# Antibody Fv substitutions against a BolA-like protein

The target is a fungal BolA-like protein, or possibly one domain of it. The binding site spans a helical surface, neighbouring strands and the loops around them.

Target sequence: MLKYNSVVKQLSKRLYSMSSQEQYIYDKITKQLNPKSLQVADISGGCGSMFSIQVSSEKFKGLSIVKQHKLVNEILKDDIGKWHGLQLKTSSKV

Starting Fv: VH: QVQLQESGPGLVKPSETLSLTCTVSGFSISDATWHWVRQAPGKGLEWLGVIDGSGNPYYNTPFTSRLTISVDTSKNQFSLKLSSVTAADTAVYYCARMYDMALDHWGQGTLVTVSS VL: EIVLTQSPDFQSVTPKEKVTITCRASQSLSIYLHWYQQKPDQSPKLLIKHVDTLESGIPSRFSGSGSGTDFTLTINSLEAEDAATYYCQQSNLLPNTFGQGTKLEIK

This is the structural model for those sequences.
Amino acid sequence: MLKYNSVVKQLSKRLYSMSSQEQYIYDKITKQLNPKSLQVADISGGCGSMFSIQVSSEKFKGLSIVKQHKLVNEILKDDIGKWHGLQLKTSSKV
Amino acid sequence: QVQLQESGPGLVKPSETLSLTCTVSGFSISDATWHWVRQAPGKGLEWLGVIDGSGNPYYNTPFTSRLTISVDTSKNQFSLKLSSVTAADTAVYYCARMYDMALDHWGQGTLVTVSS
Amino acid sequence: EIVLTQSPDFQSVTPKEKVTITCRASQSLSIYLHWYQQKPDQSPKLLIKHVDTLESGIPSRFSGSGSGTDFTLTINSLEAEDAATYYCQQSNLLPNTFGQGTKLEIK
């Protein structure tokens, strides 16, 4: 039986640790890649214009690093047009 | 059909301000980032800075005290001002669109000569 | 700042031969490494984006490869019209940076 306070605390911790834009990106990648691990950080000082993304997913299996990055780029294609930069780190290891 | 066109004076006196405008057609300036790149005669490409459609700029380190980039969404234009120019600022100035993280459209370039 | 170093600075090549131009980054990059062609008195033109994606209208004799810190532009069977200066450029981080350029001449 899950503790109701523990569930509320985990939801609150998640919301506090990411901005709304970081959460939006996180959710978008999660939906498409079902990642084992995913970190999204605004590295522009909160301006929402530069991001660092680290993602590990089984969907990268059999793909070169360049193709793994292109998958992430394709997922974010409509978002990155307004960004100043993006750092990607991908892994097929789960 | 995206087109970029630089305009502005081709001759600027030392210590004055170089001012250029890039007019964008065939694409909304709000939907990409907009860059200035220059090339001194016989030299390579030098990235100057960028502005997004919301008016947030970033300037290359050597230019942070002299460079201003701005956007006018109502005219679908963005501009460059470089203050306190010297002969070292003589170059062809290009405006360019970055879309999908690559500079895929460039203006024709305009030569600006700094001469006393 | 990410420094991009191209090699060679210039190269004179016989038509129909294979040409390779390298770009080495001072730190590891994601796919946001691009190649541009600039002919005399012209604006730069995007040839290849994201390491190896050929832009529309660019001849298939051009290709890109590499990852991490080492990237290559290849021209398979050089044509006379390929005489130009070639630049790599990264948009991973601000400031964006260009390589110093590689001037390609036809023998």

All structures and effects on binding come from computation, and none is measured. Residues are numbered sequentially along each chain, without an antibody numbering scheme.

At the start, light-chain I31, Y32, D52 and T53 meet the target helix carrying K70 and N73, while light-chain N92 pairs backbones with target strand residue L86. Heavy-chain T33, V50 and D52 face target loop residues K82 and H84.

## 1. Heavy-chain V50H / light-chain D52M

This pair of substitutions is predicted to destabilize the complex relative to the starting design. In CDR-H2, valine rests against target H84, whereas histidine only grazes target N34 in a different binding pose. In CDR-L2, neutral methionine gives up the aspartate's salt bridge to target K70 and finds no lasting partner. Either loss could account for the shift, and the starting design remains the running best.

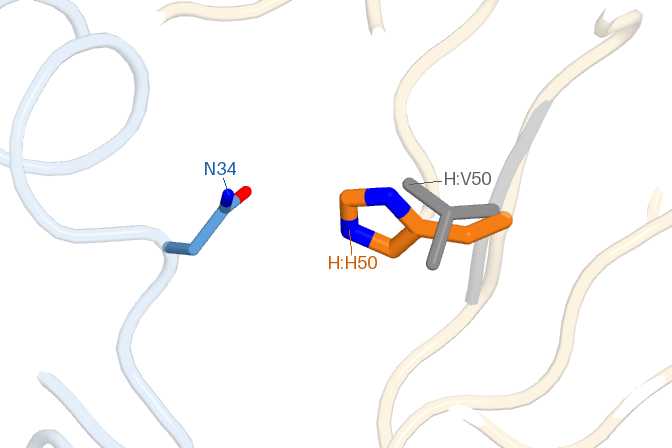
Heavy-chain V50H near target N34, with the old binder overlaid on the new pose, the old side chain gray, the new one orange and the target blue. Only one of the repeated predictions is pictured each time, with dashes for its possible hydrogen bonds; only those that persist from model to model count as bonds in the text.

## 2. Heavy-chain D100S/M101N

D100S/M101N, in CDR-H3, is expected to hurt and is not kept. Serine loses the aspartate's hydrogen bond to target N73, and asparagine only brushes target I80 and G85, where methionine sits snugly. New hydrogen bonds form elsewhere, to target H69, K70 and H84, but packing on target K82, L86 and L88 disappears. The polar gains may be too little to repay the lost nonpolar contact.

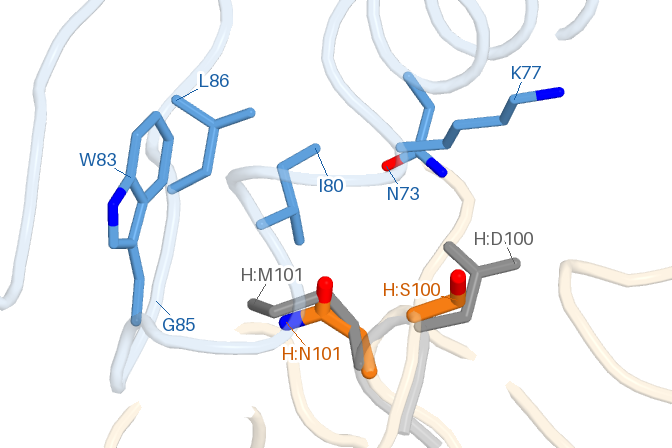
Heavy-chain D100S/M101N with target N73, K77, I80, W83, G85 and L86.

## 3. Light-chain T53W/L93Y

The prediction for T53W/L93Y is a strongly destabilized complex. In the running best, the CDR-L2 threonine hydrogen-bonds to target K70, and the CDR-L3 leucine lies against target M50 and Q87. Two large aromatics may be hard to accommodate, but the variant has no reliable pose in which to check this. Both are dropped.

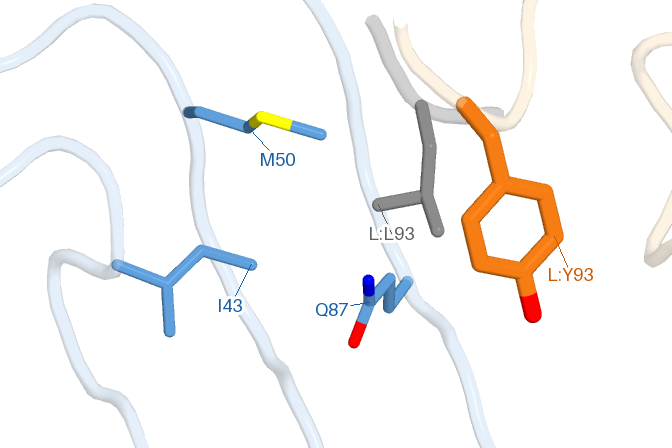
Light-chain L93Y with target I43, M50 and Q87.

## 4. Heavy-chain T33D / light-chain L29G

Together, these substitutions are expected to hurt badly, so the running best stands. The CDR-H1 threonine contacts target K82, while the CDR-L1 leucine has no consistent target partner. Aspartate might seem a match for lysine, but the variant cannot be placed with confidence, so no salt bridge can be claimed. Glycine could also loosen CDR-L1 by removing internal support.

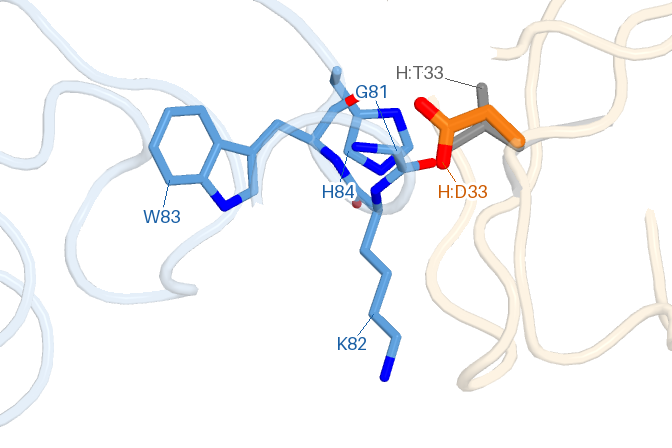
Heavy-chain T33D, overlaid on the earlier design's pose, with target G81, K82, W83 and H84.

## 5. Heavy-chain T33Y / light-chain I31L

This variant is predicted to destabilize the complex severely and is discarded. Heavy-chain T33 sits against target K82, and light-chain I31, in CDR-L1, spans target helix residues V66, H69, K70 and N73. No trustworthy pose emerges after the change. Tyrosine's bulk or leucine's different branching could spoil the fit, and the two effects cannot be separated.

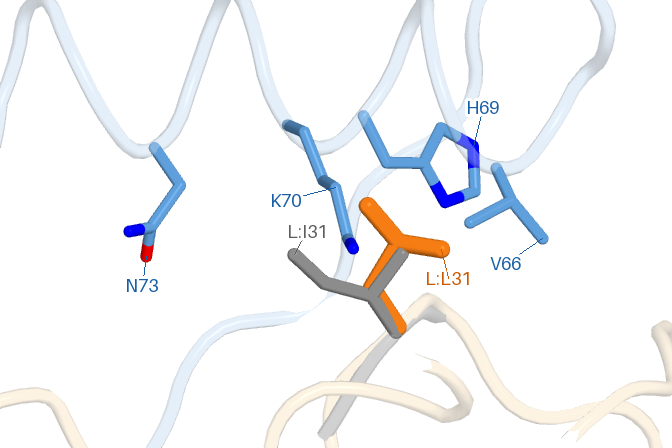
Light-chain I31L, superimposed on the earlier design's pose, with target V66, H69, K70 and N73.

## 6. Heavy-chain D100N / light-chain N92T

This combination is expected to help, and it becomes the running best. In CDR-L3, threonine keeps the backbone hydrogen bond with target L86 and adds packing against target Q87. Its branched side chain favors extended backbones, which may suit pairing with a strand. Light-chain S30 also gains a hydrogen bond to the target L88 backbone. Heavy-chain position 100, now neutral, trades its hydrogen bond with target N73 for contact with target I80. Either substitution could supply the benefit.

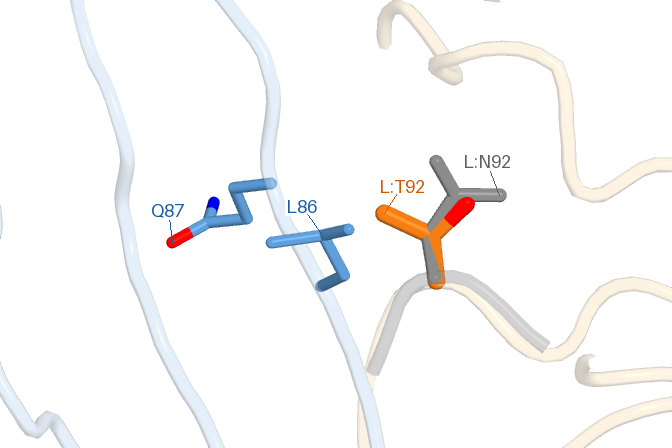
Light-chain N92T with target L86 and Q87.

## 7. Heavy-chain M101T / light-chain S30W

A large destabilization is predicted for this pair, and neither substitution is retained. In the running best, the methionine covers target I80, G85 and L86, and the CDR-L1 serine both touches target L88 and hydrogen-bonds to its backbone. The new pose is too uncertain to read. Plausibly, threonine is too short to fill the methionine's place, or tryptophan crowds the strand.

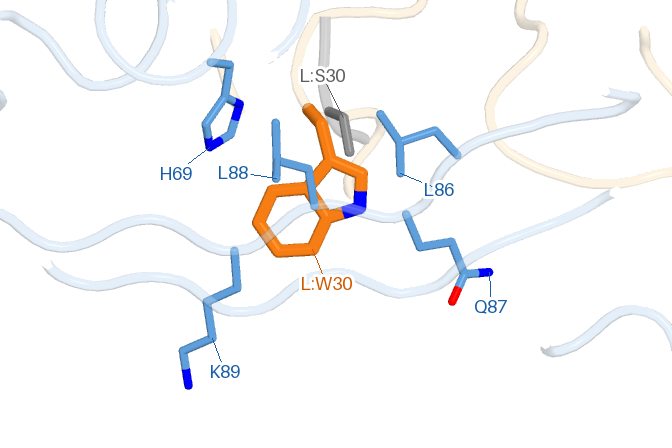
Light-chain S30W with target H69, L86, Q87, L88 and K89.

## 8. Heavy-chain N56D / light-chain T92N

Combining N56D in CDR-H2 with the reversion T92N is expected to hurt greatly. Light-chain position 92 loses its backbone bond to target L86 and only skims the strand, while light-chain S30 lets go of target L88. Heavy-chain position 56 makes marginal contact before and after. A weakened hold on the strand is a likely cause, though the added charge may contribute. The running best is unchanged.

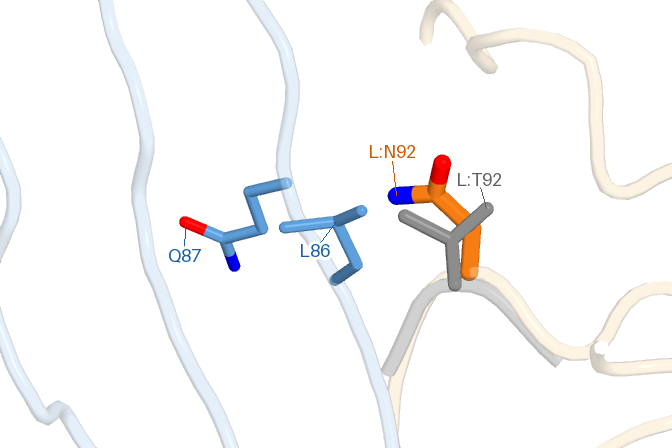
Light-chain T92N with target L86 and Q87.

## 9. Heavy-chain S54N / light-chain L94S

These substitutions are predicted to stabilize the complex, and both are carried forward. In CDR-L3, leucine simply leans on target M50 and H84. Serine keeps the M50 contact and hydrogen-bonds to both the backbone and side chain of H84, suggesting that a small hydroxyl suits this polar spot.

Heavy-chain D52 loses its own bond to target H84, while heavy-chain T33, N56 and Y58 gain contact with target W83, C47 and M50, respectively. Heavy-chain position 54, in CDR-H2, has no persistent contact either way, so L94S is the likelier contributor, although it is not tested alone.

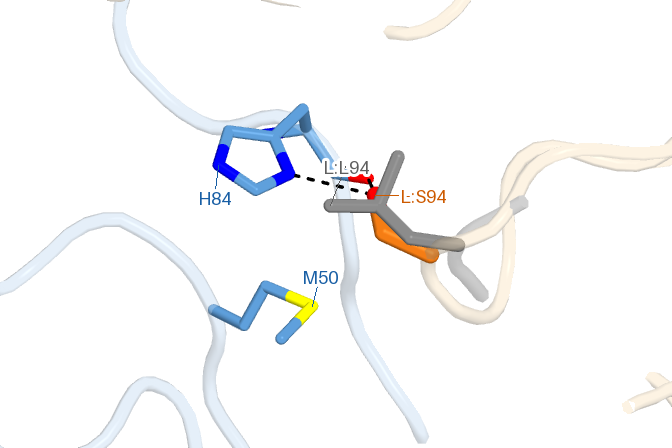
Light-chain L94S with target M50 and H84.

## 10. Heavy-chain D31Q

D31Q is expected to make little difference and is not adopted. Both side chains at this CDR-H1 position only graze target G81 and K82. The negative charge apparently contributes little here, despite the nearby lysine.

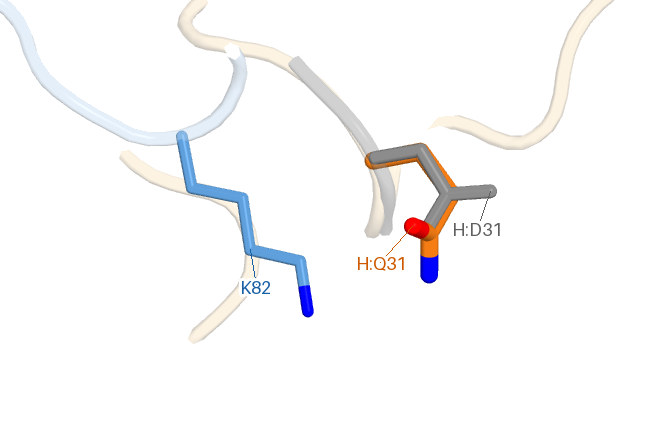
Heavy-chain D31Q with target K82.

## 11. Heavy-chain M101L

On its own, M101L is predicted to stabilize the complex, giving a new running best. Leucine retains contact with target W83, G85 and L86 and exchanges target I80 for H84. Heavy-chain T33 also gains a hydrogen bond to the target W83 backbone. The shorter, branched side chain stays hydrophobic and may seat the target loop more closely against the heavy chain.

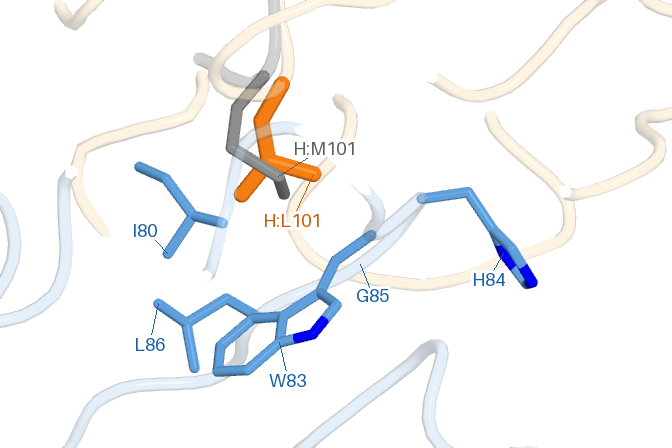
Heavy-chain M101L with target I80, W83, H84, G85 and L86.

## 12. Heavy-chain M98V / light-chain Y32W

This variant is expected to hurt substantially and is set aside. In CDR-H3, the shorter valine loses the methionine's contact with target H84. In CDR-L1, tryptophan reaches target I80 and bonds to the target L86 backbone, but forfeits tyrosine's hydrogen bond to target N73. Neighbours lose contacts too: heavy-chain T33 its bond to target W83, heavy-chain L101 its packing on target L86, and light-chain S30 its bond to that same residue. The larger ring may gain its contacts at their expense.

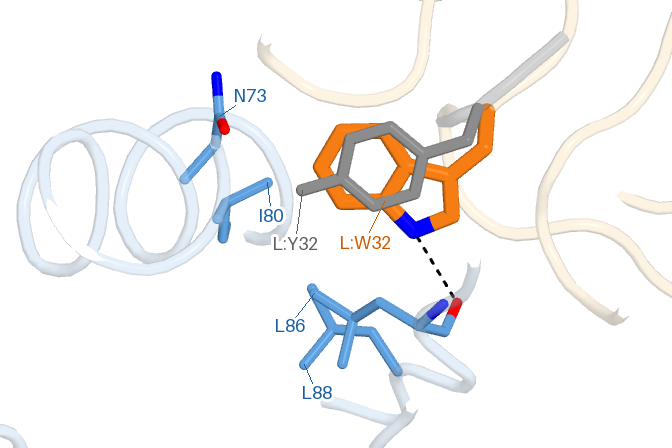
Light-chain Y32W with target N73, I80, L86 and L88.

## 13. Heavy-chain N100H

Predicted stability is about the same with N100H, so asparagine stays. Histidine settles against target I80 and G81, which asparagine now only brushes, and heavy-chain D52 gains a hydrogen bond to target S49. The contacts do not explain why no benefit follows.

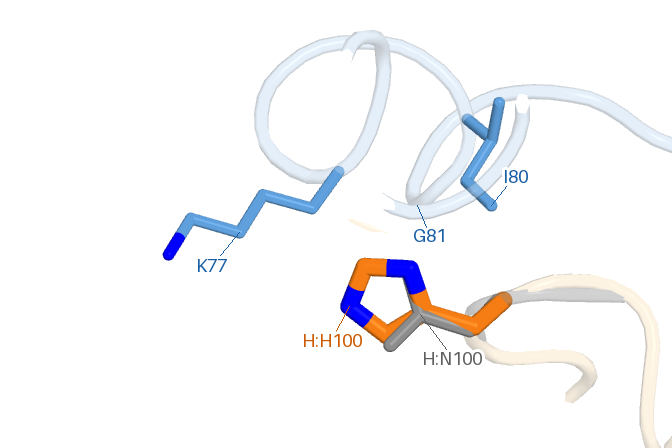
Heavy-chain N100H with target K77, I80 and G81.

## 14. Light-chain L29M/T92A

L29M/T92A is expected neither to help nor to hurt, and the running best holds. Alanine preserves the backbone bond to target L86 but loses packing on target Q87, while methionine remains peripheral. Light-chain S28 and S30 pick up hydrogen bonds to Q87, and light-chain I31 loses contact with target N73. These changes may cancel, and the strand pairing evidently does not require threonine.

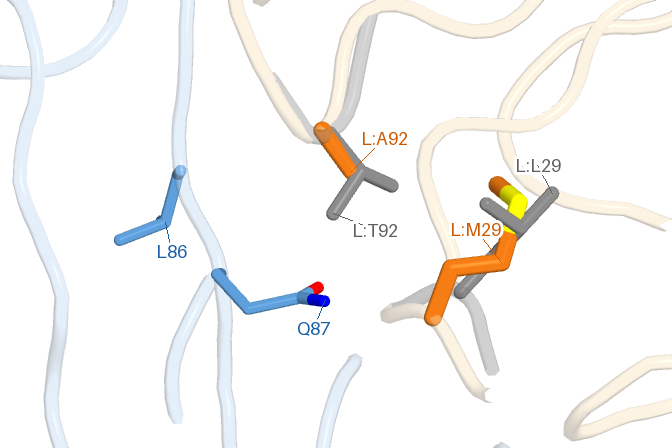
Light-chain L29M/T92A with target L86 and Q87.

## 15. Heavy-chain L101F / light-chain T92N

With these substitutions, the complex is predicted to be far less stable, and neither is kept. Phenylalanine contacts target I80 in place of H84, and heavy-chain T33 loses its hold on target W83 and H84, perhaps because the ring displaces the loop. Asparagine keeps the backbone bond to target L86 but loses packing on target Q87. New hydrogen bonds from heavy-chain D52 and N100 to target H84 and N73, respectively, apparently fail to compensate.

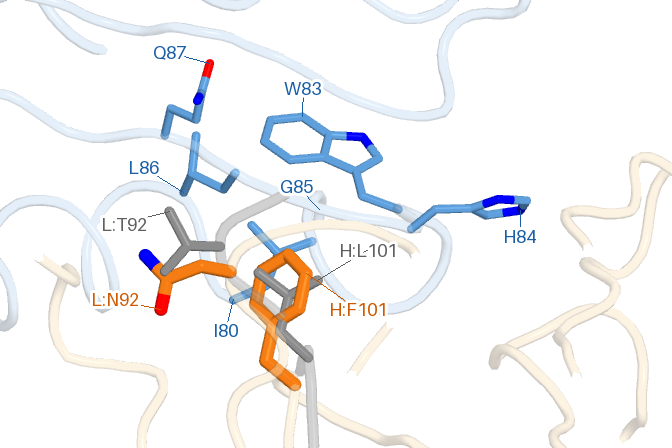
Heavy-chain L101F / light-chain T92N with target I80, W83, H84, G85, L86 and Q87.

## What the predictions favor

The overall best is variant 11, carrying heavy-chain S54N/D100N/M101L and light-chain N92T/L94S. It is predicted to form a far more stable complex than the starting design, with a confidently modelled interface.

Final Fv: VH: QVQLQESGPGLVKPSETLSLTCTVSGFSISDATWHWVRQAPGKGLEWLGVIDGNGNPYYNTPFTSRLTISVDTSKNQFSLKLSSVTAADTAVYYCARMYNLALDHWGQGTLVTVSS VL: EIVLTQSPDFQSVTPKEKVTITCRASQSLSIYLHWYQQKPDQSPKLLIKHVDTLESGIPSRFSGSGSGTDFTLTINSLEAEDAATYYCQQSTLSPNTFGQGTKLEIK

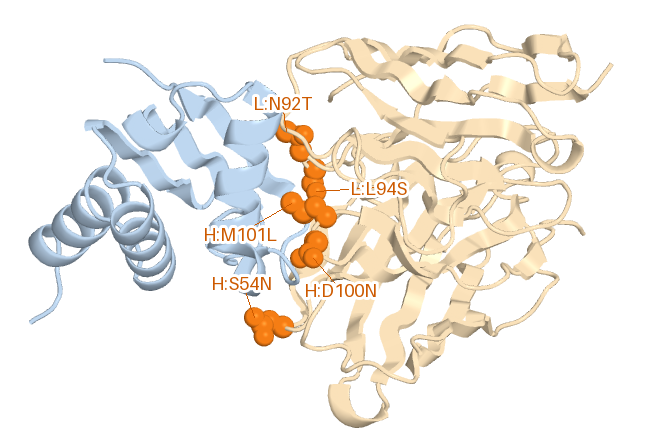
The final complex, with the target pale blue, the binder pale orange and side chains that differ from the start as orange spheres.

Around target W83 to L86, the predictions favor a medium-sized aliphatic residue at heavy-chain 101, where leucine is the only gain isolated by a single substitution. Small hydroxyl side chains at heavy-chain 33 and light-chain 94 hydrogen-bond to the target loop, while heavy-chain V50 and M98 flank target H84.

Along the target strand, light-chain 92 supplies backbone pairing, with threonine favored and alanine tolerated alongside L29M, and light-chain S30 adds a hydrogen bond. On the target helix, the best design retains light-chain I31 for packing, Y32 for bonding to target N73, and D52 and T53 as acidic and polar partners of target K70. Heavy-chain 31 and 100 accept some variation.

The predictions disfavor new bulky aromatics at close contacts, small polar residues at heavy-chain 101, a return to asparagine at light-chain 92 and removal of the salt bridge to target K70. Each of these cautions rests on paired substitutions, so the individual costs remain uncertain.